Target, an FeS cluster biogenesis domain-containing protein from Bombilactobacillus mellifer (possibly one domain of it): MTGQLFFRPEVAQRIQKAQKPGCVLVLDFEDGSGPFNQQALSCSFDVNFSLLVVPVQSVTTAYPLVVTSNLGPVYTKNNTKLYLDSTIVFQQPPHTRTIRMQNDSGMISGNIPLRVIKTAAKPD

Starting binder, a nanobody: EVQLVESGGGLVEAGGSLRLSCVASGLISSLFLMAWFRQVPGQEREFVSHIFWRGDYTYYADSVKGRFTISRDNAKNAMYLQMNELKPDDTAVYYCAAVRPGVYRLSDPDSYDFWGQGTQVTVSS

Co-folded model of the target and the binder:
Amino acid sequence: MTGQLFFRPEVAQRIQKAQKPGCVLVLDFEDGSGPFNQQALSCSFDVNFSLLVVPVQSVTTAYPLVVTSNLGPVYTKNNTKLYLDSTIVFQQPPHTRTIRMQNDSGMISGNIPLRVIKTAAKPD
Amino acid sequence: EVQLVESGGGLVEAGGSLRLSCVASGLISSLFLMAWFRQVPGQEREFVSHIFWRGDYTYYADSVKGRFTISRDNAKNAMYLQMNELKPDDTAVYYCAAVRPGVYRLSDPDSYDFWGQGTQVTVSS
Repeated sequence: MTGQLFFRPEVAQRIQKAQKPGCVLVLDFEDGSGPFNQQALSCSFDVNFSLLVVPVQSVTTAYPLVVTSNLGPVYTKNNTKLYLDSTIVFQQPPHTRTIRMQNDSGMISGNIPLRVIKTAAKPD
Repeated sequence: EVQLVESGGGLVEAGGSLRLSCVASGLISSLFLMAWFRQVPGQEREFVSHIFWRGDYTYYADSVKGRFTISRDNAKNAMYLQMNELKPDDTAVYYCAAVRPGVYRLSDPDSYDFWGQGTQVTVSS
């Protein structure tokens, strides 16, 4: 497996500012499952992933894969592997707060949320 | 090629503590992270903990959270597992493992590229 995640500096800065002792980075495939499922994500075709900063004790068997990145390990779901044939790049276009996600095949999502989860994830 | 050598195993009473070491040699600059697994005879190797080789990211299996602490000393190319509040259920051969950059499955021993020979930990009650 050779796929990786790469966070461009502007995105990396946002993630690093959100990081705390005891938290880890999760790339959550928004398929309606898992402990961090967000109820409000129902109608956007551009939002199929989220970047999460979560307490490590909240990471469950829902995230069995670990992917290398320039910010360290990122925990993710099995289905993310579909996009990992090449490096996934996360970037914030100029003059926006949006995070774009793409690989060699093109754009995966034009805008993904970065969420900081302060409390334990919802029960599965 | 990377070689991993564990040490620090032994016999300890329940409630006691033990510190395991794993020293890496060879092409260690190619490593992404290192991990501890453990194995009871007749069972599959069980994930215990991992640590990112170049940062502070750590992760623990539920069964050891709060009792075990993984750490590293990059000057010595070493990883450590501090095991506190040991229980008889912690009795196992403990293995050091490592992986190159890429994608790996956390709990699947087959995802890890390099392995040590193991060190026995026995916890008596």

The site centers on the target's strand from Leu65 to Thr68 and the nearby Gly72, Pro73 and Tyr75. The binder's CDR3 loop runs along that strand, with backbone hydrogen bonds from Gly102, Tyr104 and Leu106, while CDR1 and CDR2 gather around the target's Pro73. Residues are numbered sequentially along each chain, not by an antibody scheme. All structures and binding effects described here are predicted rather than measured.

## Variant 1: positions 57 and 101

The variant with leucine in place of Tyr57 and glycine in place of Pro101 is predicted to bind worse than the starting design. Originally, Tyr57 hydrogen-bonds to the target's Gln19 and rests against its Pro73, while Pro101 touches the target's Thr68. The variant cannot be placed reliably, so its contacts are unknown. Glycine may loosen CDR3, but neither substitution can be blamed alone, and neither is kept.

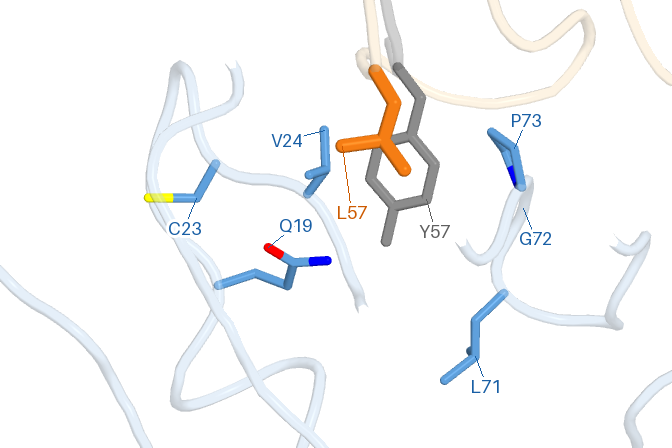
Leucine (orange) in place of Tyr57 (gray), with target residues including Gln19, Val24 and Pro73 in blue. Dashes in these pictures mark polar contacts in a single prediction; only those that persist from model to model count as bonds in the text.

## Variant 2: position 103

For tyrosine in place of Val103, the prediction is better binding. Valine touches the target's Met1, Val67 and Leu84. Tyrosine gives up Met1, keeps the others and reaches the target's Leu65 and Lys81. Its ring probably covers more of this largely nonpolar patch between strand and helix. This becomes the best design so far.

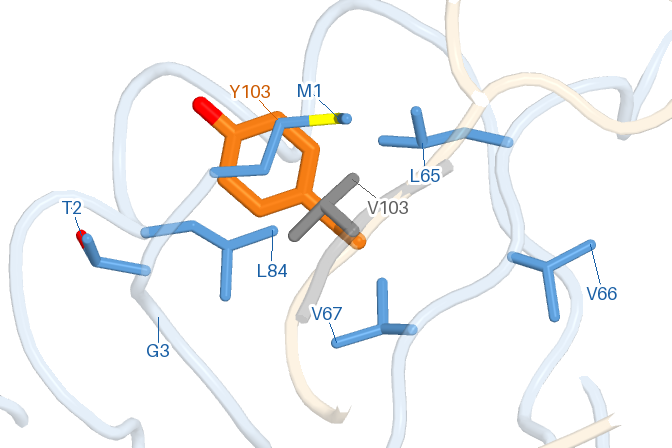
Tyrosine in place of Val103, with the target's Leu65, Val67 and Leu84.

## Variant 3: position 59

The main point about serine in place of Tyr59 is that it greatly weakens the predicted interaction. The tyrosine lies against the target's Val56, Val59 and Tyr75, whereas serine makes no lasting contact. Elsewhere, the binder's His50 stops packing against the target's Tyr75, and its Leu106 loses hold of the target's Pro64 and Val66. The ring therefore seems to brace a wider region than it touches. Tyr59 stays.

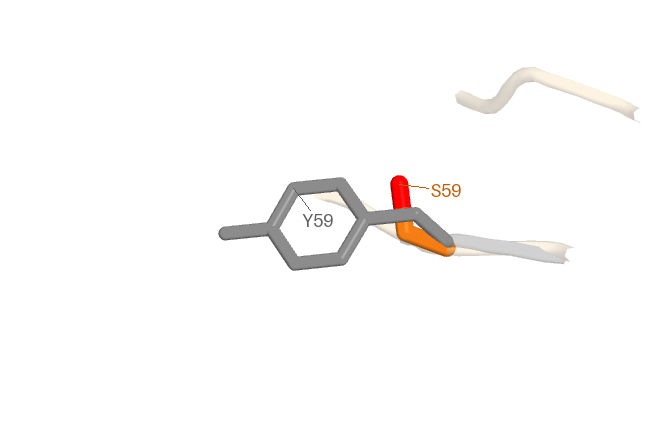
Serine in place of Tyr59, with the previous binder overlaid on the new pose and no target residue near enough to draw.

## Variant 4: positions 32 and 105

What tyrosines in place of Phe32 and Arg105 do to predicted binding is strengthen it. Tyr32 keeps phenylalanine's contacts with the target's Thr68, Gly72 and Pro73, and adds hydrogen bonds to the target backbone at Ser69 and Gly72. Tyr105 preserves arginine's hydrogen bond to the target's Asn78, adds one to Lys81, and lies against Pro64, Leu65 and Asn78.

Both sites appear to suit a ring with a polar tip, though their contributions cannot be separated. The binder's Pro101 loses contact with the target's Thr68, and its Tyr103 with the target's Lys81. Both substitutions are carried forward.

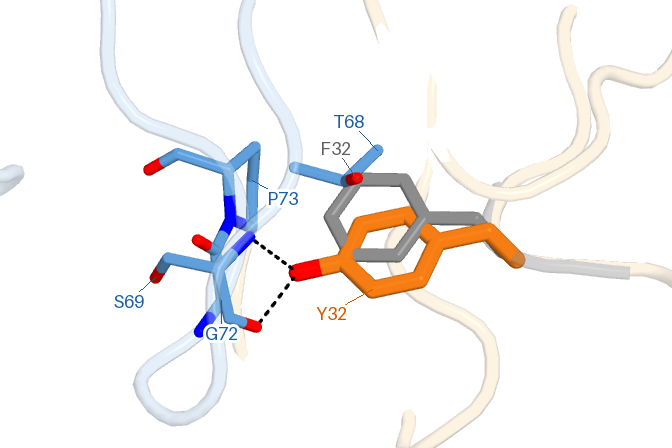
Tyrosine in place of Phe32, with the target's Thr68, Ser69, Gly72 and Pro73.

## Variant 5: positions 102 and 105

The variant with tyrosine in place of Gly102 and isoleucine in place of Tyr105 is predicted to bind far worse than the best design so far. It has no dependable modelled arrangement. Gly102 normally hydrogen-bonds through its backbone to the target's Thr68, a close approach that a ring might obstruct. Isoleucine, meanwhile, lacks the hydroxyl that Tyr105 offers the target's Asn78 and Lys81. Either could matter, and both are dropped.

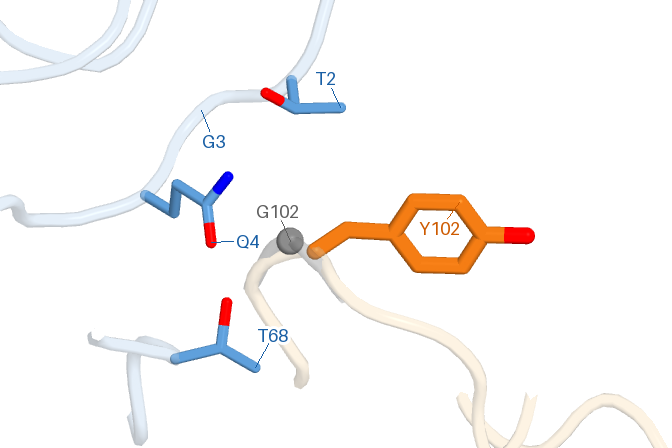
Tyrosine in place of Gly102, with the target's Thr2, Gly3, Gln4 and Thr68.

## Variant 6: positions 52 and 59

With asparagine in place of Phe52 and glycine in place of Tyr59, the prediction is far worse binding. Phe52 covers the target's Gly72 and Pro73, but asparagine only grazes Pro73. Gly59, like serine before it, loses the tyrosine's contacts. The binder's His50 also lets go of the target's Tyr75, and its Leu33 of the target's Pro73. Losing position 59's ring may explain much of the decline, leaving Phe52's share uncertain. Neither substitution is kept.

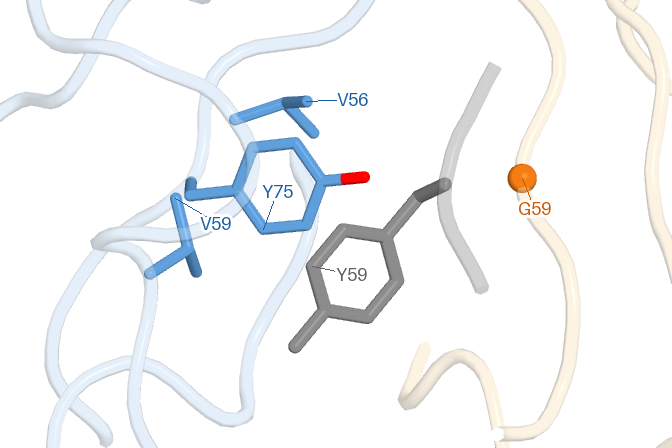
Glycine in place of Tyr59, with the target's Val56, Val59 and Tyr75.

## Variant 7: positions 57 and 104

Histidine in place of Tyr57, together with serine in place of Tyr104, greatly weakens the predicted interaction. His57 still touches the target's Val24 and Pro73, but loses tyrosine's hydrogen bonds to the target's Gln19 and Leu71 backbone. Ser104 keeps the backbone bond to the target's Val66 without covering that residue as the ring does. The binder's Tyr32 and Leu33 lose contacts too. Backbone pairing may need side-chain packing to support it, although this pair does not isolate that effect. Both tyrosines stay.

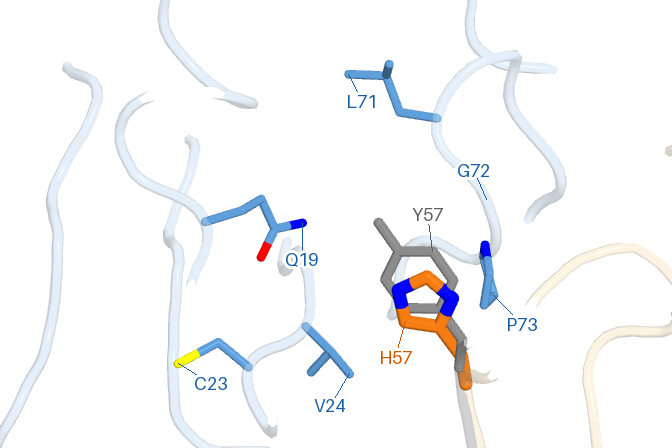
Histidine in place of Tyr57, with the target's Gln19, Val24, Leu71 and Pro73.

## Variant 8: position 55

The effect of proline in place of Gly55 is to weaken predicted binding. Glycine has no persistent target contact, and proline merely brushes the target's Leu71 and Gly72. The binder's Tyr103 regains the target's Lys81, but Tyr32 and Leu33 stop packing against the target's Gly72 and Pro73, respectively. Proline's restricted backbone may reshape CDR2 and disturb its neighbors. Gly55 is retained.

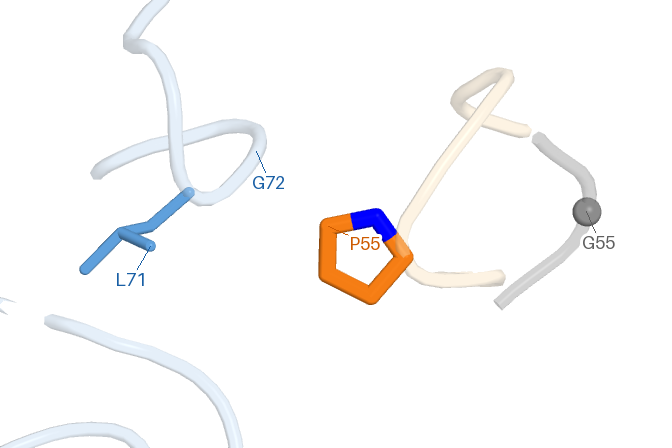
Proline in place of Gly55, with the previous binder overlaid on the new pose beside the target's Leu71 and Gly72.

## Variant 9: position 106

The variant with phenylalanine in place of Leu106 is expected to bind worse. It keeps leucine's backbone bond to the target's Pro64 and contact with Val66, and adds packing against the target's Pro64 and Tyr75. However, the binder's Tyr32 loses its bond to the target's Ser69 and contact with Gly72, and Leu33 leaves the target's Pro73. The larger ring may shift the binder, so that local gains cost contacts in CDR1. Leu106 stays.

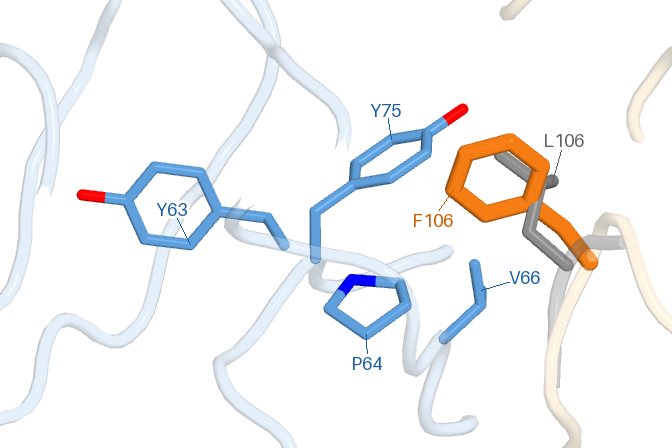
Phenylalanine in place of Leu106, with the target's Pro64, Val66 and Tyr75.

## Variant 10: positions 33 and 52

For arginine in place of Leu33 and serine in place of Phe52, the prediction is far worse binding. Both original residues lie against the target's Pro73, and Phe52 also covers its Gly72. No trustworthy pose emerges to show new contacts. A charged group and a small polar one are plausibly poor partners for proline's nonpolar ring. The pair is discarded.

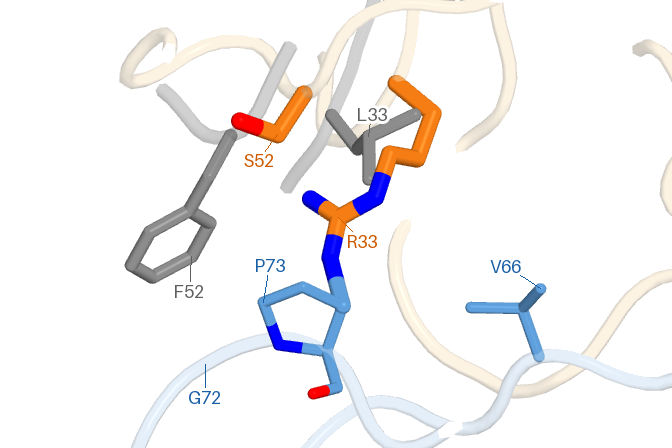
Arginine in place of Leu33 and serine in place of Phe52, with the target's Val66, Gly72 and Pro73.

## Variant 11: positions 50 and 104

Methionine in place of His50, combined with threonine in place of Tyr104, greatly weakens the modelled interaction. The variant's placement is too uncertain to assign contacts. His50 both touches and hydrogen-bonds to the target's Tyr75, a dual role that methionine would struggle to fill. Threonine offers the target's Val66 less surface than Tyr104 does. Either loss could contribute, and neither substitution is kept.

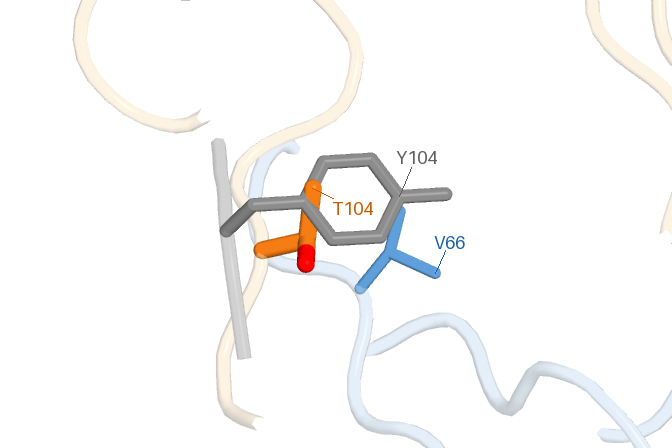
Threonine in place of Tyr104 near the target's Val66, with the variant overlaid on the earlier design's pose.

## Variant 12: positions 102 and 106

What isoleucines in place of Gly102 and Leu106 do to predicted binding is weaken it greatly. The original residues make backbone bonds to the target's Thr68 and Pro64, respectively, at opposite ends of the paired stretch. Isoleucine branches close to the backbone and might crowd either end, but without a reliable pose this remains conjecture. Both substitutions are dropped.

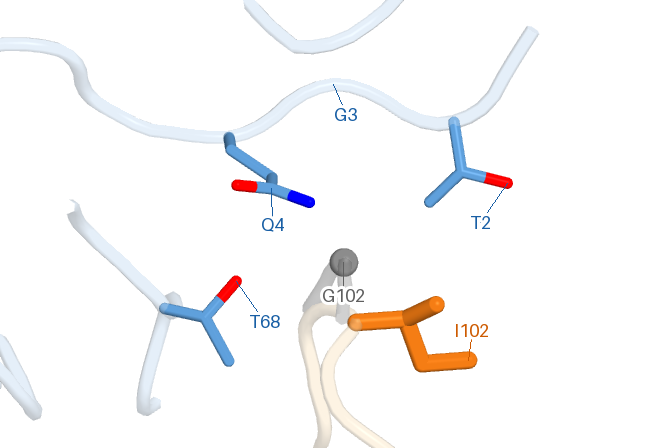
Isoleucine in place of Gly102, with the target's Thr2, Gly3, Gln4 and Thr68.

## Variant 13: positions 57 and 104

The variant with isoleucine in place of Tyr57 and tryptophan in place of Tyr104 is predicted to bind better. Ile57 keeps the contacts with the target's Val24 and Pro73 while giving up the hydrogen bonds to Gln19 and Leu71. Trp104, like tyrosine, pairs with the target's Val66 backbone and lies against that residue. The binder's Tyr103 regains the target's Lys81 as Tyr105 loses its bond there, and Leu106 reaches the target's Tyr75.

These contacts do not clearly explain the gain, though a nonpolar residue at 57 and a broader ring at 104 may fit more snugly. The hydrogen bonds of Tyr57 are dispensable in this combination, which becomes the best design so far.

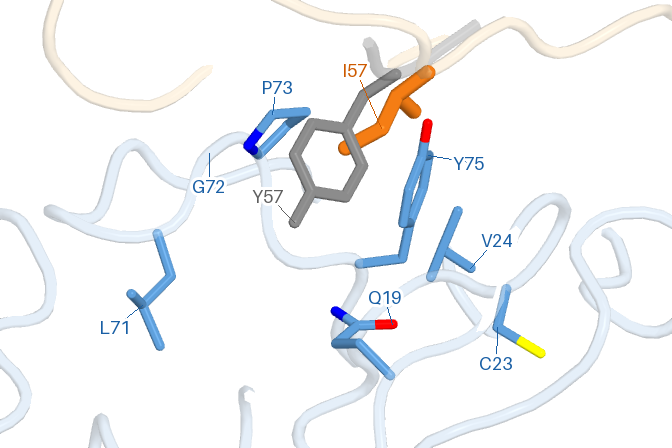
Isoleucine in place of Tyr57, with the target's Gln19, Val24, Pro73 and Tyr75.

## Variant 14: position 102

For leucine in place of Gly102, the prediction is far worse binding. Glycine's backbone bonding to the target's Thr68 gives way to a complex that cannot be modelled with confidence. This time the position is changed alone, and the result agrees with the variants carrying tyrosine or isoleucine here. The loop probably needs glycine's small size or backbone freedom, and Gly102 stays.

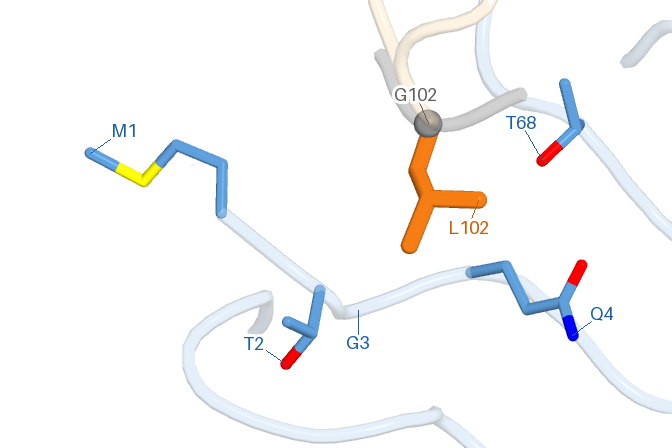
Leucine in place of Gly102, with the target's Met1 to Gln4 and Thr68.

## Variant 15: positions 57 and 103

Valine in place of Ile57, with tryptophan in place of Tyr103, leaves the predicted interaction about the same. Val57 keeps the target's Pro73 and trades Val24 for Tyr75. Trp103 retains tyrosine's contacts and extends to the target's Met1 and Gly3. The binder's Tyr105 recovers its bond to the target's Lys81, while Leu106 loses the target's Tyr75. Both substitutions may be neutral, or their effects may cancel. The best design so far stands.

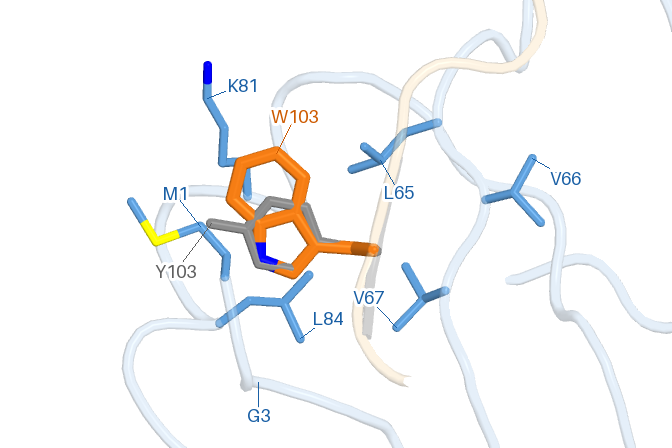
Tryptophan in place of Tyr103, with the target's Met1, Gly3, Leu65, Val67, Lys81 and Leu84.

## Variant 16: positions 50 and 102

The effect of tyrosine in place of His50 and serine in place of Gly102 is to weaken predicted binding greatly. No reliable pose shows what becomes of the original bonds to the target's Tyr75 and Thr68, respectively. Even serine may be too much at 102, but a larger ring at 50 could also be responsible. Neither is kept.

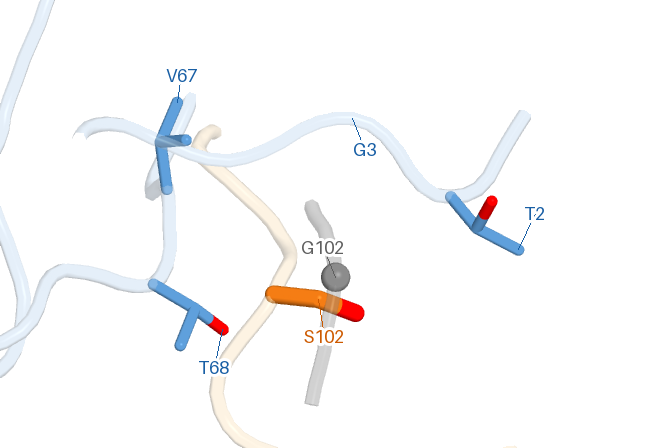
Serine in place of Gly102 near the target's Val67 and Thr68, with the variant overlaid on the earlier design's pose.

## The resulting design

The best design overall is variant 13: EVQLVESGGGLVEAGGSLRLSCVASGLISSLYLMAWFRQVPGQEREFVSHIFWRGDITYYADSVKGRFTISRDNAKNAMYLQMNELKPDDTAVYYCAAVRPGYWYLSDPDSYDFWGQGTQVTVSS

It differs from the start by Tyr32, Ile57, Tyr103, Trp104 and Tyr105. Its interface is modelled with confidence, and it is predicted to bind far better than the starting nanobody.

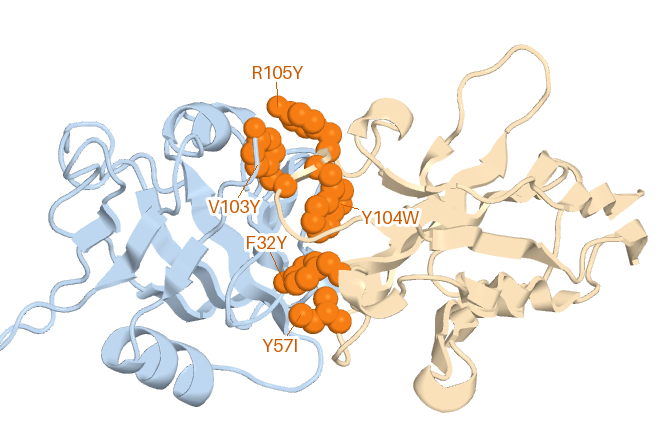
The whole final complex, with the target pale blue, the binder pale orange and the substituted side chains as orange spheres.

## What this target wants

The predictions favor a CDR3 whose backbone pairs with the target's Pro64, Val66 and Thr68. Along it, they favor glycine at 102, an aromatic ring at 103 over the target's Leu65, Val67 and Leu84, a large ring at 104 against its Val66, tyrosine at 105 toward its Asn78, and leucine at 106.

Around the target's Pro73, the favored binder has nonpolar Leu33, Phe52 and Ile57, plus Tyr32 to reach nearby backbone. His50 hydrogen-bonds to the target's Tyr75, and Tyr59 covers its Val56 and Val59. Support for several of these choices comes only from paired substitutions.

The predictions argue most directly against a bulky side chain at 102, a small one at 59, proline at 55 and phenylalanine at 106. Less directly, they disfavor small polar residues at 52 and 104, arginine at 33, and replacing His50. Added contacts appear worthwhile only when the rest of the interface stays seated.